# Substitutions in a nanobody modelled against a DUF86 domain-containing protein

The nanobody covers a surface of helices, strands and connecting loops on its target, a DUF86 domain-containing protein from Burkholderiales. All structures and binding outcomes here are computed from modelled interfaces, and none is measured.

Target sequence: MKIIVTRDSVTAGDDVAAPHRRAFEFTDGTSLLDALAAISRSNYLANISGGRATWSAVSGVPLAVIAQEWDCPQNLLQGTEESIDIRNAIIHIHFNYHVQINPDAVFEVLRGLRLKAY

Starting nanobody: QVQLQESGGGLVQAGGSLRLSCAASGSTDGIYLMGWYRQAPGKLRELVAAILVTGSTSYADSVKGRFTISRDNAKNTVYLQMNSLKAEDTAVYYCNAQLFELFRTRHYWGQGTQVTVSS

A model of the two together, with the target as the first chain:
């Protein structure tokens, strides 16, 4: 399973490397949530001074919220799996940076937006 | 597309106060977060404060207890009350709005307003 990722920058200095494109490969049969957990542990997502960075992963639809202080991503991917951005057998994921906003609040906003769209 | 109009910057004595305002106009329905960043000469742009549509806030450690972010829900306007100003607060302050478009964030920026703190 091949995943190409991009992420938001956390500072202007970090933005020099935008869009932070990187490739990950996982064993076939790896769940998307497990892949996201591995990417979050890989230092791909920038840590910030003061900690508690909040991110959301998107691939056509919301996948998860990820917080610097959390052990595991919180899953948003329910009933939308066929809308995931897959091109040439490659999954494309973008990570939105939400500063130090409470990750549960970000989760509820994203969940609410998804429900209102359908 | 969102336009951000900043106001309230200027020259102030150390220990003084300023209140910055940022009004959002245009296609504002998707705004989920607004905030303030600042950039001093020769330094990188840094977060100062942010407020989520639900009222949740975030502050840089350097301004906690001195700055307060708030918003007027009816006007899509955010305010930064800056108290006990110090020389190190001198910077251009930028308003930022973040929206979801197809669940990806889009960032819009104001042109910046100068805050100068003199001793």
């Amino acid at each position: 399973m091949k995943i190409i990722v991009t992420r938001d920058s956390v500072t202007a200095g970090d933005d020099v490397a935008a869009p932070h494109r990187r490739a990950f490969e996982f064993t076939d049969g790896t769940s998307l949530l497990d892949a996201l957990a591995a990417i979050s542990r890989s230092n791909y997502l920038a840590n910030i001074s003061g900690g508690r960075a909040t991110w959301s992963a998107v691939s056509g639809v919301p996948l998860a919220v990820i917080a610097q202080e959390w052990d595991c991503p919180q899953n948003l991917l329910q009933g939308t799996e066929e809308s995931i951005d897959i091109r040439n057998a490659i999954i494309h994921i973008h990570f939105n940076y939400h500063v130090q906003i409470n990750p549960d609040a970000v989760f509820e906003v994203l969940r609410g937006l998804r429900l209102k769209a359908y | 597309q969102v336009q951000l109009q900043e106001s309230g910057g200027g020259l102030v004595q150390a220990g003084g106060s300023l209140r910055l305002s940022c009004a959002a106009s245009g296609s504002t329905d998707g705004i989920y977060l607004m905030g303030w960043y600042r950039q001093a000469p020769g330094k990188l742009r840094e977060l100062v404060a942010a407020i989520l549509v639900t009222g949740s806030t975030s502050y840089a450690d350097s301004v906690k207890g001195r700055f307060t972010i708030s918003r007027d829900n009816a006007k899509n306007t955010v305010y930064l009350q800056m108290n006990s100003l110090k020389a190190e607060d001198t910077a251009v302050y930028y308003c930022n709005a973040q929206l979801f478009e197809l669940f990806r964030t889009r960032h819009y920026w104001g042109q910046g307003t100068q805050v100068t703190v003199s001793s």

Numbering is sequential along each chain and follows no antibody convention. The covered surface includes the target's strand residues Val58, His94 and Asn96 to Val99, loop residues such as Val61, Pro62 and Ile101, and helical residues from Ala105 to Arg114. Each step makes substitutions in the binder and compares the result with the parent, the best design up to that point.

## 1. Phe100Gln and Phe103Ile

Phe100Gln with Phe103Ile probably makes a far worse binder, according to the prediction. Both positions lie in CDR3. In the parent, Phe100 packs against target His98, Leu110 and Leu113, while Phe103 rests on target Val58, Val61, Pro62, Leu113 and Arg114 and forms a backbone hydrogen bond to target Asn96.

The variant cannot be placed reliably on the target. Replacing the rings with a polar amide and a smaller branched chain plausibly leaves this largely hydrophobic patch poorly covered, although the share of each substitution is unknown.

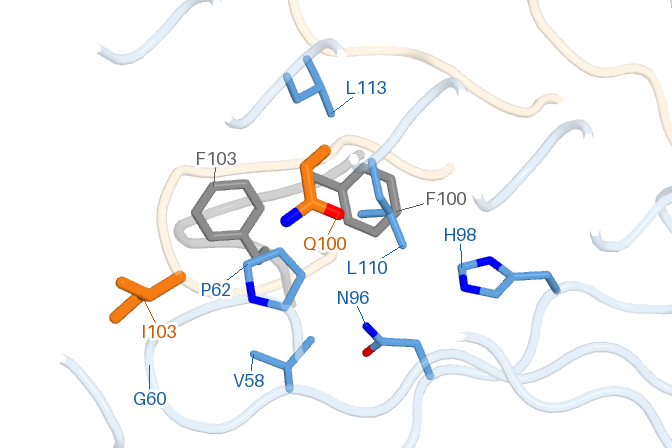
Phe100Gln and Phe103Ile are laid onto the parent's pose near target Val58, Pro62, His98, Leu110 and Leu113, with old side chains gray, new ones orange and target residues blue. Here and below, any dashes link polar atoms that lie close in one sampled model; the text counts only contacts that most of the models share.

## 2. Val53Tyr and Phe100Tyr

When it comes to Val53Tyr with Phe100Tyr, predicted binding gets worse. Val53, in CDR2, only grazes target Val109, whereas Phe100 sits against the target's leucines. Tyrosine adds bulk at the first position and a hydroxyl at the second. Either could be hard to accommodate, but the model yields no dependable pose to distinguish them.

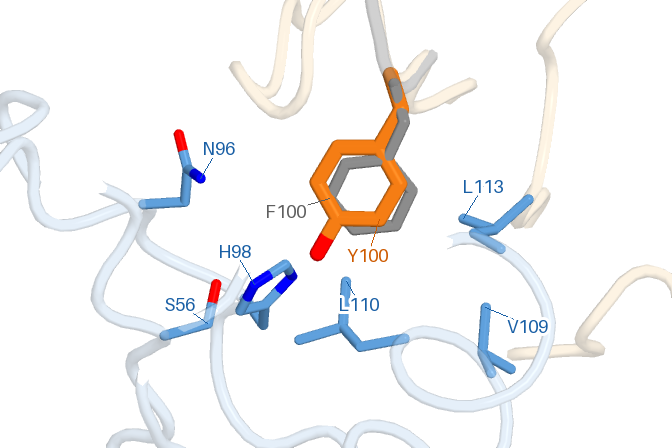
Phe100Tyr is shown with target Asn96, His98, Val109, Leu110 and Leu113.

## 3. Phe103Gln

Introduced into this binder, Phe103Gln is a predicted setback for binding, and the variant's position on the target is uncertain. Glutamine can still offer the backbone hydrogen bond to target Asn96, so the likelier cause is loss of the ring. A flexible polar side chain is a poor match for target Val58, Val61, Pro62 and Leu113.

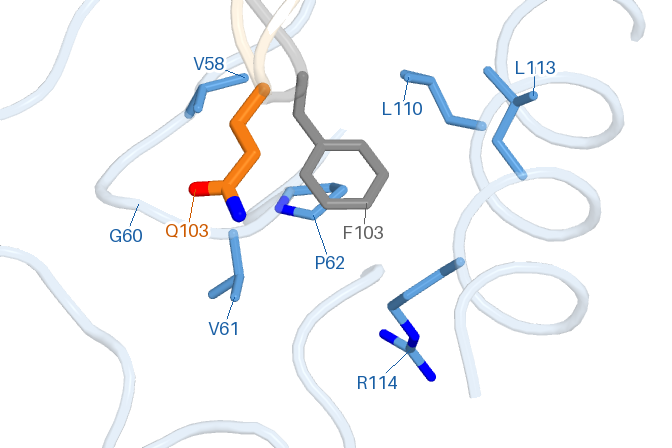
Phe103Gln is laid onto the parent's pose beside target Val58, Val61, Pro62, Leu113 and Arg114.

## 4. Leu33Thr and Ala50Arg

What Leu33Thr with Ala50Arg produces is much weaker predicted binding. Leu33, in CDR1, packs against target Ile101, and Ala50, in CDR2, lies at the edge of contact with target Val99 and Ile101. No reliable complex emerges. Threonine may be too short and polar to replace the leucine, and arginine may force bulk and charge against nonpolar residues.

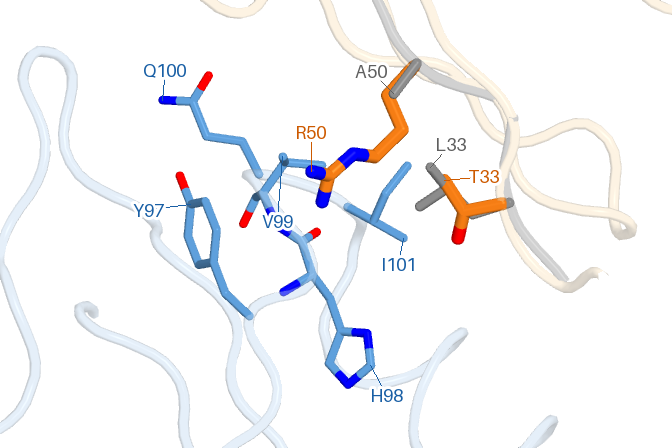
Leu33Thr and Ala50Arg are laid onto the parent's pose near target Val99, Gln100 and Ile101.

## 5. Leu33Asp and Phe100Arg

Against the parent, Leu33Asp with Phe100Arg is predicted to leave a far poorer binder, with no settled pose. Both substitutions put a charge where the parent makes hydrophobic contact, at target Ile101 for position 33 and at target Leu110 and Leu113 for position 100. Stripping water from a charge without supplying a partner is costly, which could apply at either site.

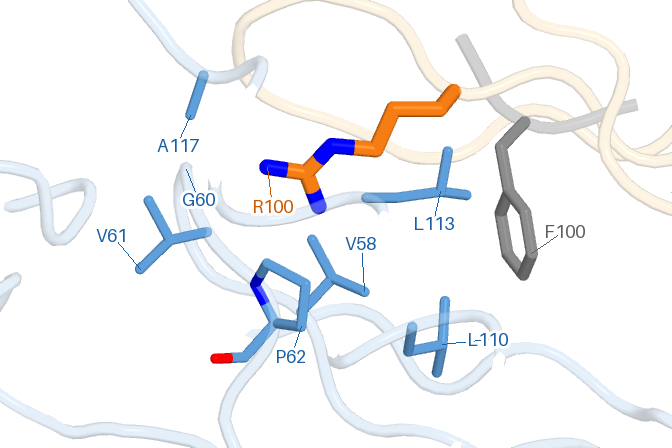
Phe100Arg is shown with target Val58, Val61, Pro62, Leu110 and Leu113.

## 6. Leu52Trp and Ser56Arg

Following Leu52Trp and Ser56Arg, the nanobody is expected to bind much less tightly. In the parent's CDR2, Leu52 fits against target Ile101 and Ala105, and Ser56 lightly brushes target Ile101 and Asn102. Both replacements are considerably larger, so crowding is a reasonable inference, though the variant has no trustworthy pose to confirm it.

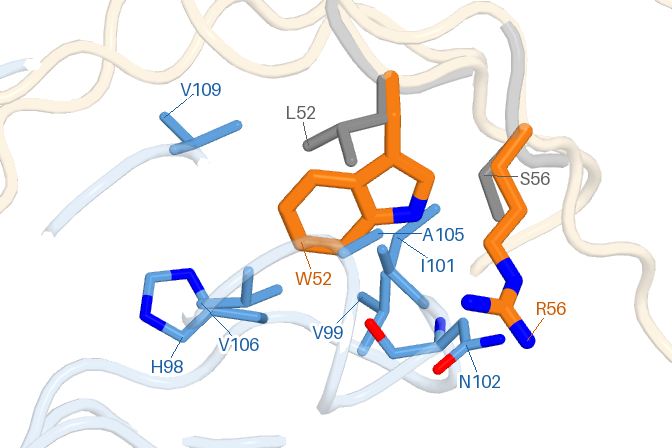
Leu52Trp and Ser56Arg are laid onto the parent's pose near target Ile101, Asn102, Ala105, Val106 and Val109.

## 7. Thr105Tyr

Thr105Tyr is predicted to make a far worse binder. Thr105, in CDR3, hydrogen-bonds to target Asp8 and lies against target Asn96, to which its backbone also bonds. Tyrosine keeps a hydroxyl but carries it much farther from the backbone, on a rigid ring. The model cannot dock this variant with confidence, perhaps because the ring disturbs the close approach to target Asn96.

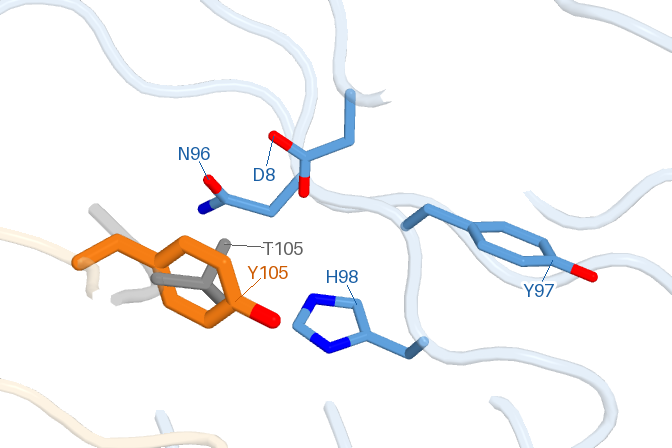
Thr105Tyr is laid onto the parent's pose beside target Asp8, Asn96, Tyr97 and His98.

## 8. Phe103Gly

With Phe103Gly, predicted binding gets worse and the pose becomes uncertain. Glycine removes the side chain that covers target Val58, Val61, Pro62 and Leu113, and it may also loosen CDR3. Since glutamine at this position also loses ground, the common cause is probably the missing hydrophobic ring.

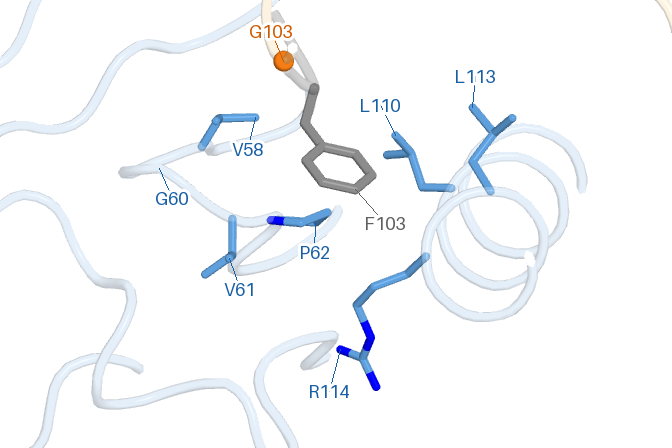
Phe103Gly is laid onto the parent's pose beside target Val58, Val61, Pro62, Leu113 and Arg114.

## 9. Phe100Tyr

Introduced alone, Phe100Tyr is a large predicted setback, leaving no well-defined complex. The only addition to the ring that meets target His98, Leu110 and Leu113 is a hydroxyl, which suggests that this site lacks room or a partner for a polar tip. The loss is greater than in step 2, where Val53Tyr is also present, and the contacts do not explain that difference.

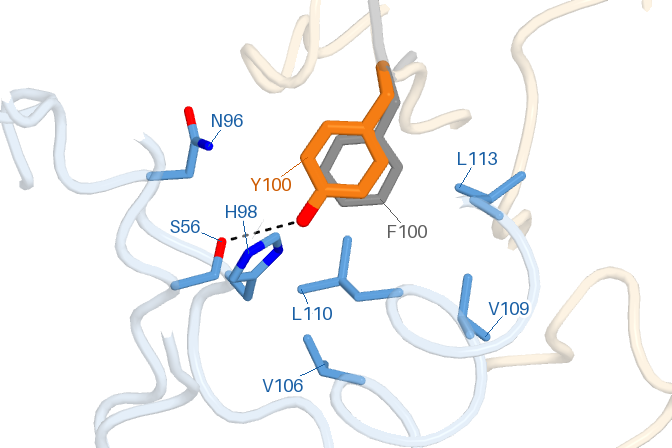
Phe100Tyr is shown with target His98, Val106, Val109, Leu110 and Leu113.

## 10. Gly30Asn and Phe103Gly

Gly30Asn with Phe103Gly produces weaker predicted binding, again without a reliable pose. Gly30, in CDR1, has no persistent contact with the target. The outcome resembles that of Phe103Gly alone, so loss of the ring is sufficient to account for it, and the asparagine offers no evident rescue.

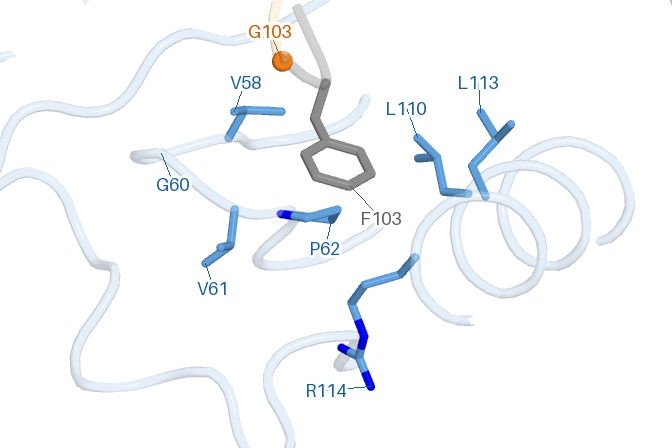
Phe103Gly is laid onto the parent's pose near target Val58, Gly60, Val61, Pro62 and Leu113.

## 11. Leu102Asn

Against the parent, Leu102Asn is predicted to leave a better binder. This CDR3 position makes only glancing contact with target Val58, as either leucine or asparagine, so the contacts do not explain the gain. A polar residue may suit a position with so little to pack against, or asparagine may favor the loop shape that presents Phe100 and Phe103. The variant becomes the parent.

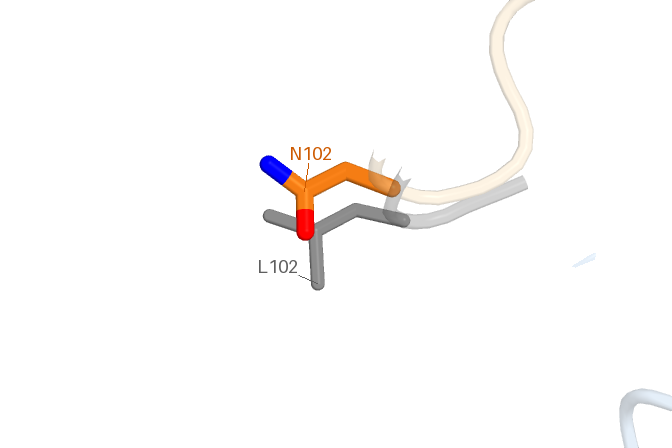
Leu102Asn is shown with no target residue close enough to be drawn.

## 12. Ser56Val

Following Ser56Val, the nanobody is expected to bind less tightly. Ser56 skims target Ile101, Asn102 and Ala105, whereas the valine keeps no steady contact. Packing is also lost between binder Tyr32 and target His98, and between binder Ser58 and target Ile101. The branched side chain may shift how CDR2 and its neighbors sit on the target. The parent keeps its serine.

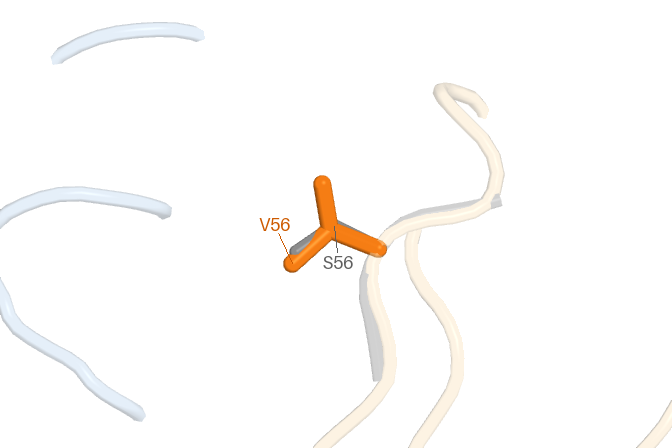
Ser56Val is shown with the parent laid onto the new pose and no target residue close enough to be drawn.

## 13. Tyr59Asp and Gln98Arg

Tyr59Asp with Gln98Arg is predicted to make a far better binder. In CDR3, Gln98 only approaches target Tyr97, while the longer arginine donates a hydrogen bond to that residue's backbone. In CDR2, Tyr59 has no stable contact, and the aspartate just reaches target Gln100.

Elsewhere, binder Leu52 gains packing on target Val106, and binder Arg104 recovers a hydrogen bond to target His94 seen in the starting design. Binder Thr105 stops packing against target Asn96. The new backbone bond is an attractive explanation, but neither substitution is tested alone. Both are carried into the new parent.

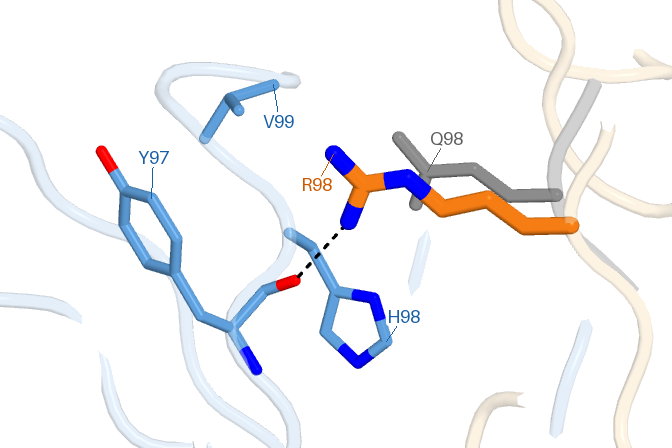
Gln98Arg is shown with target Tyr97, His98 and Val99.

## 14. Leu52Val and Ser56Val

When it comes to Leu52Val with Ser56Val, predicted binding gets much worse. Leu52 now spans target Ile101, Ala105, Val106 and Val109, but valine retains only Ala105. Val56, unlike in step 12, packs against target Asn102 and Ala105.

Binder Tyr32 and Phe100 gain contact with target Val109, and binder Thr105 packs on target Asn96 again. Meanwhile, binder Tyr32 loses its packing on target His98, and binder Ser58 its packing on target Gln100. The interface appears to resettle, and the new contacts do not compensate.

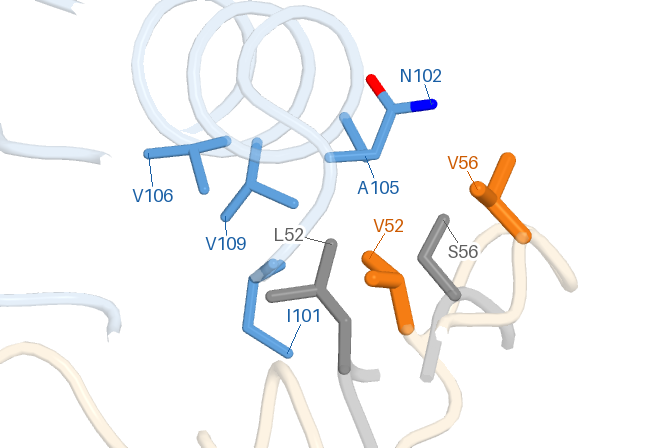
Leu52Val and Ser56Val are shown with target Ile101, Asn102, Ala105, Val106 and Val109.

## 15. Leu33Arg and Ser56Thr

Introduced together, Leu33Arg and Ser56Thr are a large predicted setback, and the variant has no dependable pose. Arginine replaces the leucine against target Ile101 with a long, charged chain, while threonine adds a branch beside target Asn102 and Ala105. Threonine, aspartate and arginine at position 33 all accompany large losses, consistent with a preference for a nonpolar residue, but each comes with a second substitution.

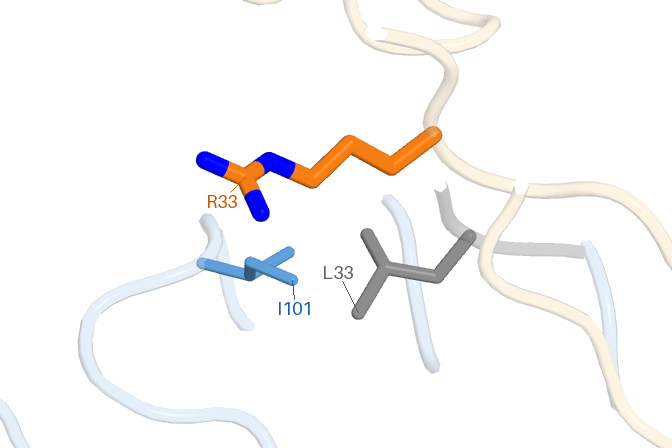
Leu33Arg is shown with target Ile101.

## 16. Leu52Val

Leu52Val alone produces much weaker predicted binding. The valine packs against target Ile101 but no longer against Ala105, Val106 or Val109. As in step 14, binder Tyr32 and Phe100 pick up target Val109, binder Thr105 regains packing on target Asn96, and binder Ser58 loses target Gln100.

Shortening this side chain is therefore enough for a large loss. Valine is also hydrophobic, so the missing property is probably leucine's reach from the target's loop across to its helix.

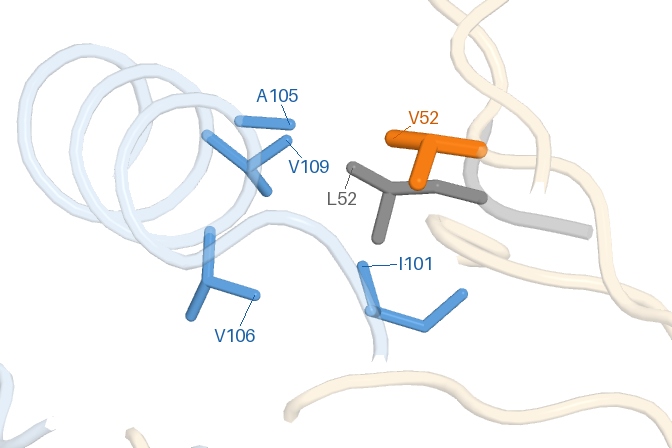
Leu52Val is shown with target Ile101, Ala105, Val106 and Val109.

## The resulting design

The best design comes from step 13 and carries Tyr59Asp, Gln98Arg and Leu102Asn. It is predicted to bind far better than the starting nanobody, and its interface is modelled with confidence.

Final nanobody: QVQLQESGGGLVQAGGSLRLSCAASGSTDGIYLMGWYRQAPGKLRELVAAILVTGSTSDADSVKGRFTISRDNAKNTVYLQMNSLKAEDTAVYYCNARLFENFRTRHYWGQGTQVTVSS

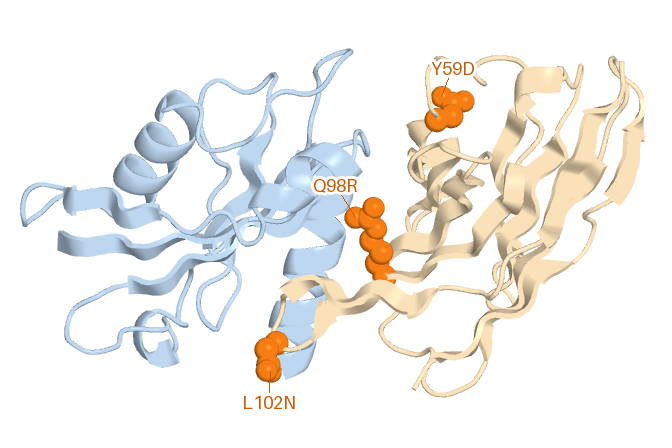
The whole final complex is shown with the target pale blue, the binder pale orange and the side chains that differ from the start as orange spheres.

## What the target favors in a binder

The predictions favor phenylalanine at binder positions 100 and 103, covering the target's hydrophobic patch around Val58, Val61, Pro62, Leu110 and Leu113. They also favor leucine at binder position 52, long enough to span target Ile101 and the adjacent helix. With less direct evidence, binder Leu33 and the small Ala50 suit the area around target Ile101. In the final model, framework Leu44 and Leu47 add packing on target Ala12 and Val99.

Along the target's strand, the favored design makes hydrogen bonds. Binder Tyr32 bonds to target His98, binder Arg98 to the backbone of target Tyr97, and binder Arg104 to target His94, while the backbones of binder Phe103 and Thr105 bond to target Asn96. At the margins, the predictions prefer asparagine to leucine at binder position 102 and serine to valine at 56, and they support Asp59 and Arg98 as a pair.

The changes to avoid, on these predictions, are polar or charged groups at the hydrophobic contacts, even a hydroxyl on Phe100, along with removal of the Phe103 ring, shortening of Leu52 and a bulky ring in place of Thr105.